# Nanobody substitutions against methionine–tRNA ligase

Target, methionine–tRNA ligase: MEISFEEFKKVEMKVGQIIDVQEIPGSKNLYKLIVDFGEEKREAISGIKGYYTKDELLNKKFVFVTNLERKKFFGEESQCMILAAEKDGKIVLIQPEKDIENGAIIR

Starting nanobody, numbered sequentially along the chain: QLQLVESGGGLVQAGGSMRLSCAASRNVRFPMMGWHRQAPGKQRELVAKIDAGATDYADSVKGRFTISRDNTKNTVYLQMNSLKVEDTAVYYCAALIISLRQQYWGQGTQVTVSS

Backbone model:
């Protein structure tokens, strides 16, 4: 199904830097990520724990969707979503090809 | 389309026991399942959660409640022992599919603990 450019523009994506990675009690699969977008910080609940260590994530910049409805998952609020590519069971996060400021808009 | 169906609620005397069950209508992998409850006039609160055998409980139920999961039946259980009047609430099953950013809820089952 094709979408219009107007529909595509509704999705807001930004570069964010992970400044903290927290374990969630009672979870083997979820991290709580604290993400710096420059003008604000947000929390993300992400299922990447089995694919990435804290060291691989900390202080790194990735692509996030920032205008999804905020939701609580078992008492943890998720305020943005990290983007990943998936193929054949592999999960790979998406980064800017070169360094860029936190909060840079993805178009 | 995905439904969570609770069963096992009802009326019980203080000090008694009750087991709640929650079955998912589809065989879908959930990273986390669990129970919340809402007492009259209060906000819904997390009671217990389970993810691949790892469990966590609200302080108010530790040592009295046990969550378990049967992955072959897509069913989560809450064994409630030493029930107190303050455990009276509607109990809701929940399941999270993080890839969809969706937490699914059951319709709830009433648990009433009489003194």
């Amino acid at each position: 199904m094709e979408i219009s450019f107007e529909e595509f523009k509704k999705v807001e994506m930004k570069v964010g830097q992970i400044i903290d990675v927290q374990e969630i009690p009672g979870s083997k699969n979820l991290y709580k990520l604290i993400v710096d977008f420059g003008e604000e910080k947000r929390e993300a609940i992400s299922g990447i724990k089995g694919y990435y260590t804290k060291d691989e994530l900390l202080n790194k910049k990735f692509v996030f969707v920032t205008n999804l409805e905020r939701k609580k998952f078992f008492g943890e609020e998720s305020q943005c979503m990290i983007l990943a590519a998936e193929k054949d069971g592999k999960i790979v996060l998406i980064q800017p090809e070169k360094d860029i400021e936190n909060g840079a808009i993805i178009r | 389309q995905l439904q969570l169906v609770e069963s096992g609620g009802g009326l019980v005397q203080a000090g008694g026991s009750m087991r709640l069950s929650c079955a998912a209508s589809r065989n879908v992998r959930f990273p986390m399942m669990g129970w919340h409850r809402q007492a009259p006039g209060k906000q819904r609160e997390l009671v217990a959660k389970i993810d691949a055998g790892a469990t966590d409980y609200a302080d108010s139920v530790k040592g009295r409640f046990t969550i378990s999961r049967d992955n072959t039946k897509n069913t989560v259980y809450l064994q409630m022992n030493s029930l107190k009047v303050e455990d009276t609430a509607v109990y809701y099953c929940a399941a999270l599919i993080i890839s969809l950013r969706q937490q699914y809820w059951g319709q709830g089952t009433q648990v009433t603990v009489s003194s």

All structures and binding effects described here are computed predictions rather than measurements.

## 1. P31L, M32I, A52W

Q: Is the P31L, M32I, A52W mutant a stronger binder than the starting nanobody?

A: No, it is predicted to be far weaker. Originally, P31 in CDR1 grazes target N29, M32 rests against target S27 and F74, and A52 in CDR2 meets target K28. The mutant cannot be placed reliably. Tryptophan may crowd the site, but no substitution is isolated. The starting design remains the current lead.

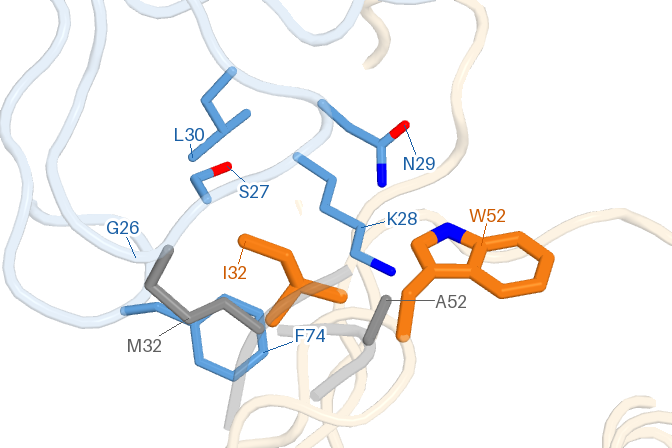
M32I and A52W near target S27, K28 and F74, with old side chains gray, new ones orange and target residues blue. Only one of the repeated predictions is pictured each time, with dashes for its possible hydrogen bonds; the description keeps to bonds found in a majority of the models.

## 2. R101Y

Q: What is the expected binding outcome of R101Y?

A: Probably diminished binding. In CDR3, R101 lies against target L68, F73 and M81 and hydrogen-bonds with E69, K71 and S78. Tyrosine may fail to replace that network in this sequence, though its placement is too uncertain to tell.

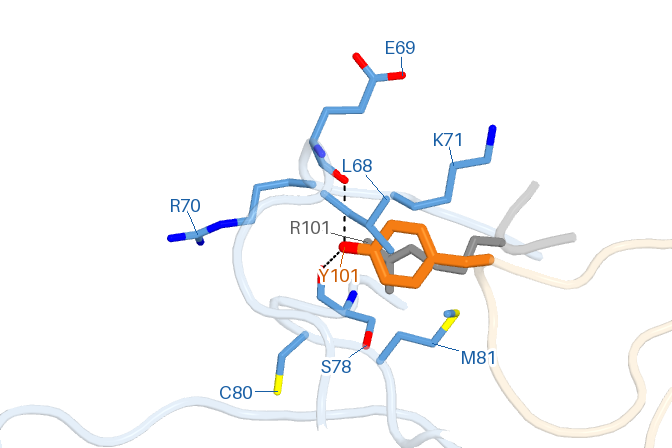
R101Y near target L68, E69, K71 and S78.

## 3. D51E

Q: Is binding diminished in the D51E mutant?

A: Yes, predicted binding is diminished. D51 in CDR2 hydrogen-bonds to target S27 and N29 and to the backbone of K28 and N29. Glutamate keeps the charge but reaches farther, perhaps straining those bonds here; no dependable pose emerges.

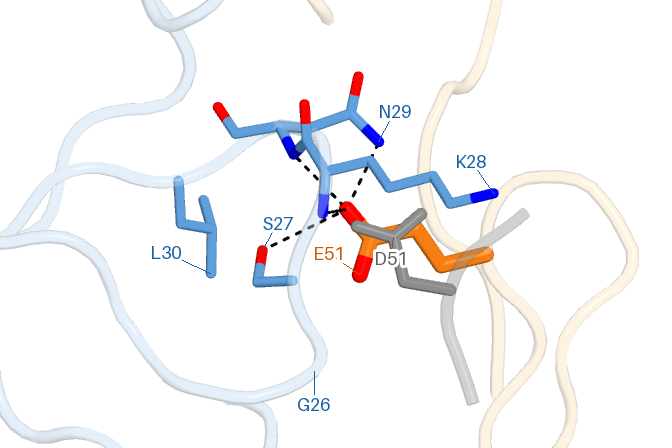
D51E beside target S27, K28 and N29.

## 4. A54S, I98Q, R101I

Q: How is binding affected by A54S, I98Q and R101I?

A: Hardly at all, as modelled. S54 in CDR2 only brushes target G26 and K28, where alanine packed. Q98 in CDR3 trades greasy contacts with target L30, I45 and F73 for hydrogen bonds with S46, G47 and I82. I101 loses arginine's hydrogen bonds but still meets target L68 and M81.

The nanobody shifts, loosening contacts at its M32, K49 and L96, while its R26 forms a salt bridge with target E86. Gains and losses may cancel. The current lead stays.

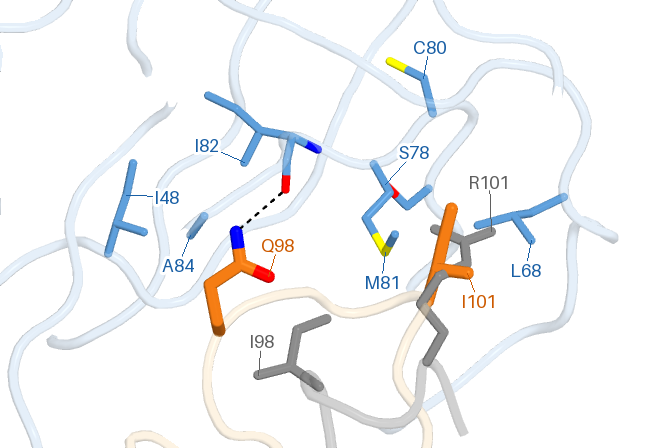
R101I and I98Q near target L68, M81, I82 and A84.

## 5. A54V, I97N, L100E

Q: If A54V, I97N and L100E are introduced, what happens to binding?

A: Predicted binding increases. V54 keeps alanine's contact with target G26 but loses K28, and binder K49 now also meets G26. CDR3 positions 97 and 100 make no lasting target contact before or after, so the contacts do not clearly explain the gain. All three substitutions enter the current lead.

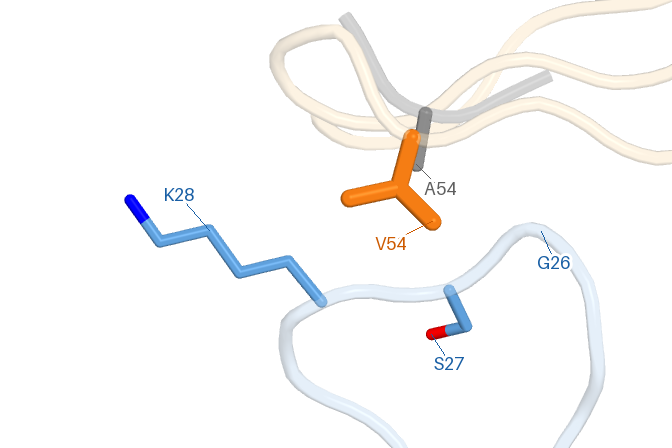
A54V beside target G26, S27 and K28.

## 6. K49M

Q: Is the K49M mutant a stronger binder?

A: No, it is predicted to be much weaker. K49 in CDR2 lies against target G26 and F74 and hydrogen-bonds to the backbone of P25. Methionine has a flexible chain but no amino group, so losing that bond is a plausible cause. The mutant has no trustworthy pose and is dropped.

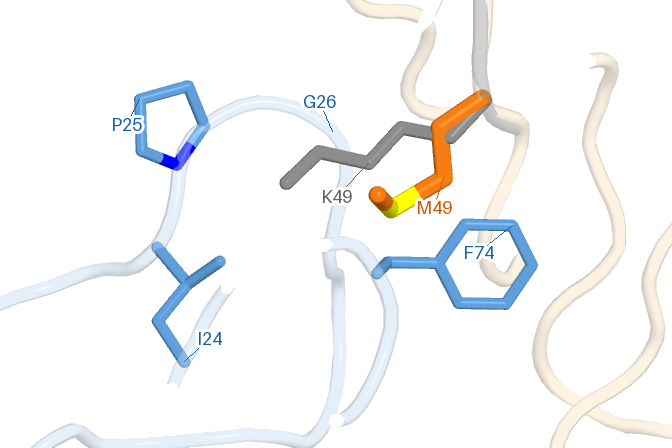
K49M laid onto the earlier design's pose, near target P25, G26 and F74.

## 7. I98Y, Q103I

Q: What is the expected binding outcome of I98Y with Q103I?

A: Probably greatly diminished binding. Y98 keeps target L30 and F73 and adds I45 and S46. Also in CDR3, Q103 packs against target F73 and F74 and hydrogen-bonds to the F74 backbone, whereas I103 merely grazes F74. That loss may outweigh the gains, or tyrosine may fit poorly. Neither is kept.

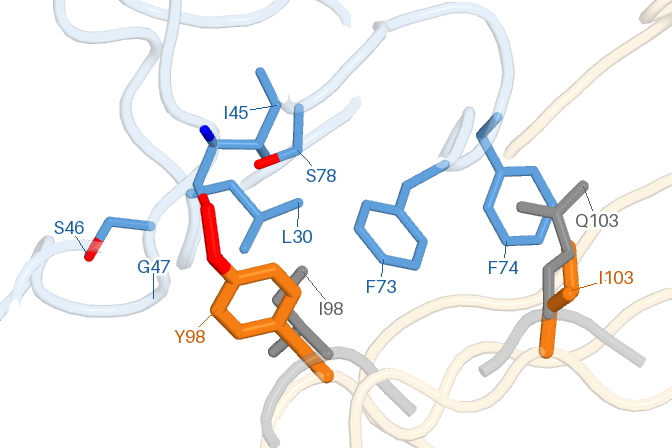
I98Y and Q103I near target L30, I45, F73 and F74.

## 8. R101Y

Q: Is binding diminished when R101Y is added to mutant 5?

A: No, it is predicted to be enhanced. Tyrosine gives up arginine's bond to the target E69 backbone, but nestles among target L68, K71, F73, S78 and M81, keeping hydrogen bonds with K71 and S78 and adding one to the S78 backbone. A ring with a polar tip seems to suit this largely hydrophobic patch. The same substitution hurts in mutant 2, so its value apparently depends on the surrounding sequence. Y101 joins the current lead.

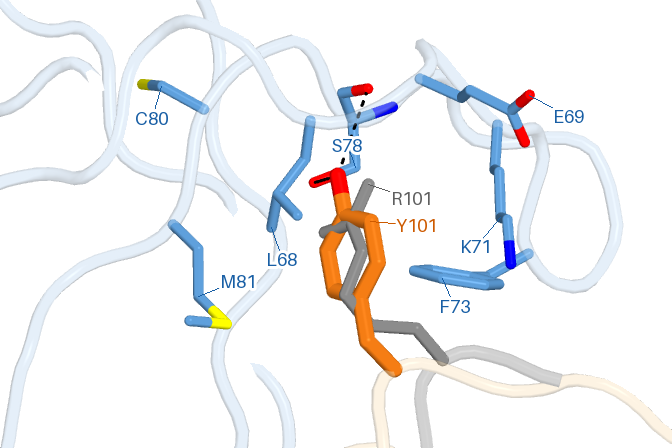
R101Y among target L68, K71, F73, S78 and M81.

## 9. V54A

Q: How is binding affected by V54A?

A: It isn't really, according to the prediction. Alanine keeps target G26 and regains K28, while binder P31 settles against target N29. Valine therefore seems unnecessary in this background, though the current lead retains it.

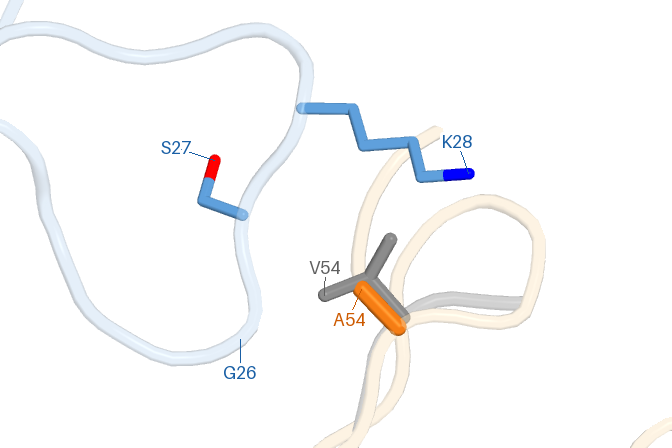
V54A beside target G26, S27 and K28.

## 10. G34L, A52Q

Q: If G34L and A52Q are introduced, what happens to binding?

A: Predicted binding decreases sharply. G34 in CDR1 skims target F74, and A52 sits against target K28. Both substitutions add bulk where space may be tight, but without a reliable pose or separate mutants, neither can be singled out. Both are dropped.

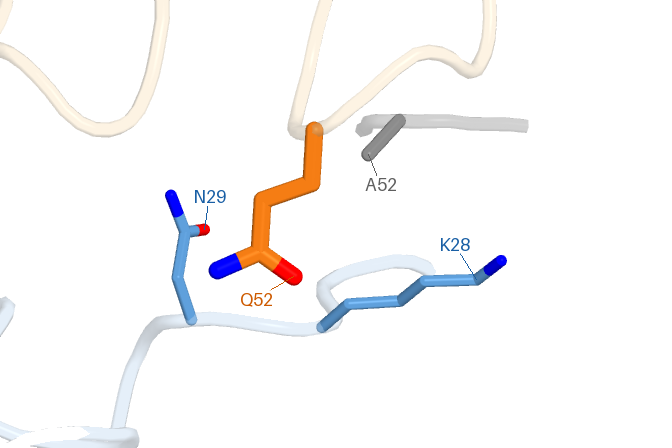
A52Q near target K28 and N29.

## 11. N97I

Q: Is the N97I mutant a stronger binder?

A: No, it is expected to bind about as well. Neither side chain holds a persistent target contact, consistent with a position that accepts polar or hydrophobic residues. The current lead keeps N97.

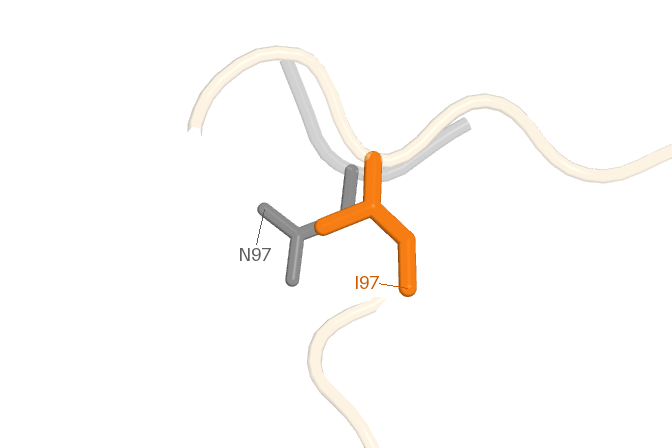
N97I, with no target residue close enough to be drawn.

## 12. M32Q

Q: What is the expected binding outcome of M32Q?

A: Probably diminished binding. M32 spans target S27 and F74, while glutamine retains only F74. Its polar amide is likely a poorer neighbour for an aromatic ring than methionine's thioether. M32 stays.

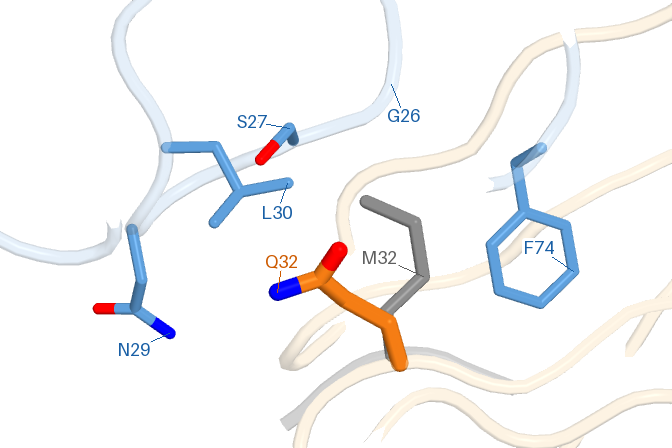
M32Q near target S27 and F74.

## 13. D51E, N97I

Q: Is binding diminished in the D51E, N97I mutant?

A: No, computed binding is enhanced. E51 preserves the hydrogen bonds to target S27 and the K28 and N29 backbone, and packs against N29 in place of aspartate's other bond to it. Position 97 still has no stable contact.

Because N97I alone is neutral in mutant 11, glutamate probably supplies the gain. Yet D51E hurts in mutant 3, so its longer reach seems useful only in some backgrounds. Both substitutions enter the current lead.

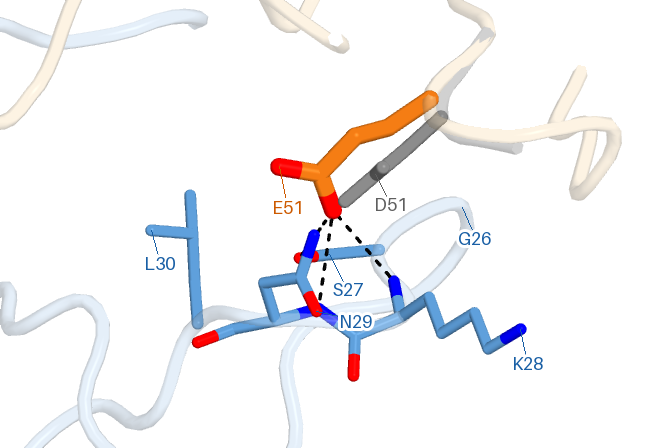
D51E beside target S27, K28 and N29.

## 14. E51N, L96W

Q: How is binding affected by E51N with L96W?

A: Very negatively, as modelled. E51N removes the carboxylate that bonds to the target's S27–N29 loop, while L96W enlarges a CDR3 residue already touching target F73 and F74. Either could be responsible, and the mutant's placement is unresolved. Neither is kept.

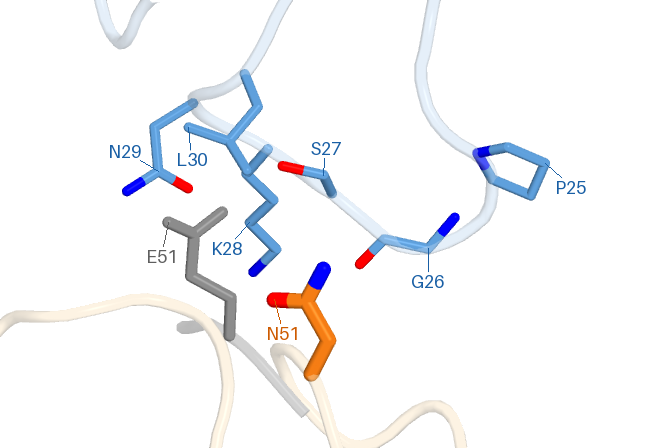
E51N near target S27, K28 and N29.

## 15. M33W

Q: If M33W is introduced, what happens to binding?

A: Predicted binding decreases. This CDR1 position only brushes target F74 with either side chain. Binder E51 and V54 even gain contacts with target G26 and S27, respectively, so the interface leaves the decline unexplained. M33 stays.

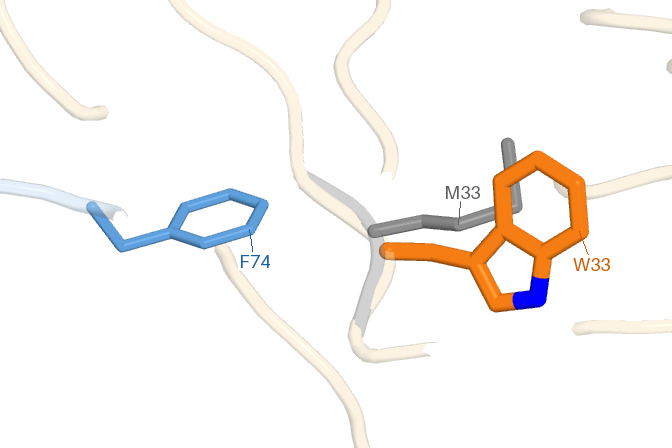
M33W near target F74.

## 16. K49E, A95M, L96Y

Q: Is the K49E, A95M, L96Y mutant a stronger binder?

A: No, it is predicted to be far weaker. K49E reverses a charge and removes the hydrogen-bond donor for the target P25 backbone. In CDR3, A95 skims target F74 and L96 rests against target F73 and F74, so larger residues may crowd those rings. No credible pose emerges, the effects cannot be separated, and the current lead stands.

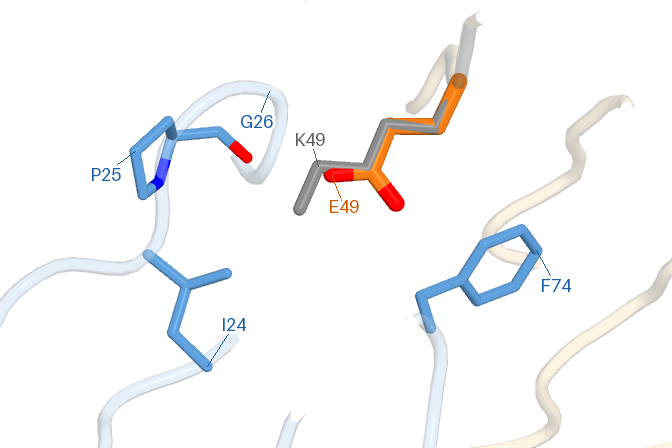
K49E laid onto the earlier design's pose, near target P25 and F74.

## 17. M32F, V54E

Q: What is the expected binding outcome of M32F with V54E?

A: Probably much diminished binding. F32 keeps target S27 and F74 and adds I24, G26 and L30. E54 extends from target G26 to S27 and K28. These added contacts do not explain the loss; a rigid ring may strain the fit, or a partly buried charge may be costly. Neither is kept.

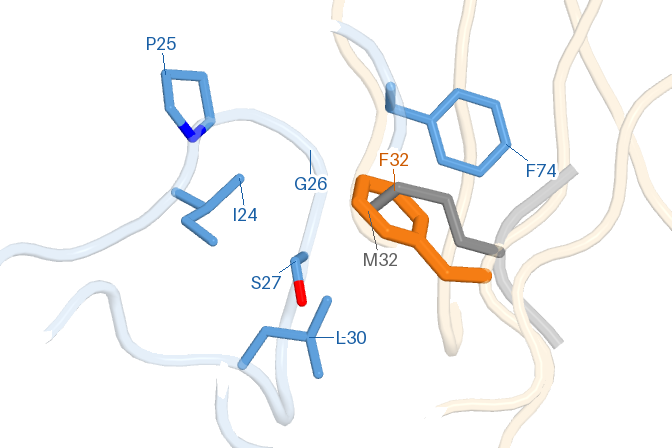
M32F among target I24, G26, S27, L30 and F74.

## The final design

Mutant 13 is the best overall: QLQLVESGGGLVQAGGSMRLSCAASRNVRFPMMGWHRQAPGKQRELVAKIEAGVTDYADSVKGRFTISRDNTKNTVYLQMNSLKVEDTAVYYCAALIISEYQQYWGQGTQVTVSS

It carries D51E, A54V, L100E and R101Y, with position 97 back at isoleucine. It is predicted to bind far better than the start, with moderate confidence in the modelled interface.

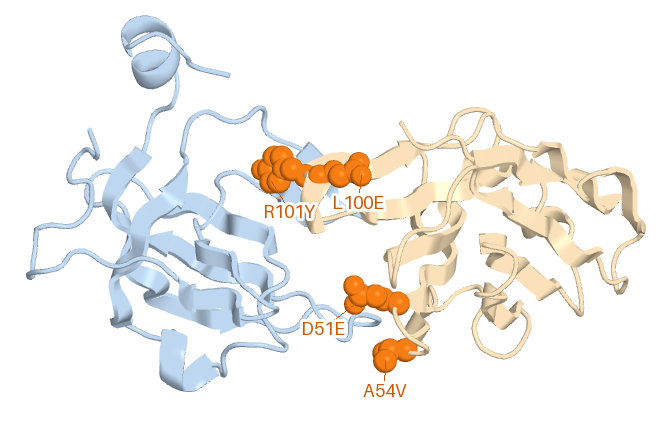
The final complex, with the target pale blue, the binder pale orange and side chains that differ from the start as orange spheres.

## What this target wants

The predictions favor a mostly hydrophobic cradle around target F74, formed by binder M32, A94 and L96 with framework H36 and L46, and flanked by K49 and Q103. Binder I98 covers target L30, I45 and F73, while Q102 hydrogen-bonds to target K71.

Along the target's P25–N29 loop, they favor hydrogen-bond partners: lysine at binder position 49 and an acidic residue at 51, beside a small A52. E51 and the aromatic Y101 help in later leads but hurt in the starting sequence, so each needs judging in context. Position 54 accepts alanine or valine, and 97 asparagine or isoleucine. That hints at a role for L100E, which is never tested alone.

The predictions disfavor removing the amino group at 49, glutamine at 32 and tryptophan at 33. Mutants that enlarge 52 or 96, or replace Q103, also fare badly, though always alongside other substitutions. Extra contacts alone do not ensure better predicted binding.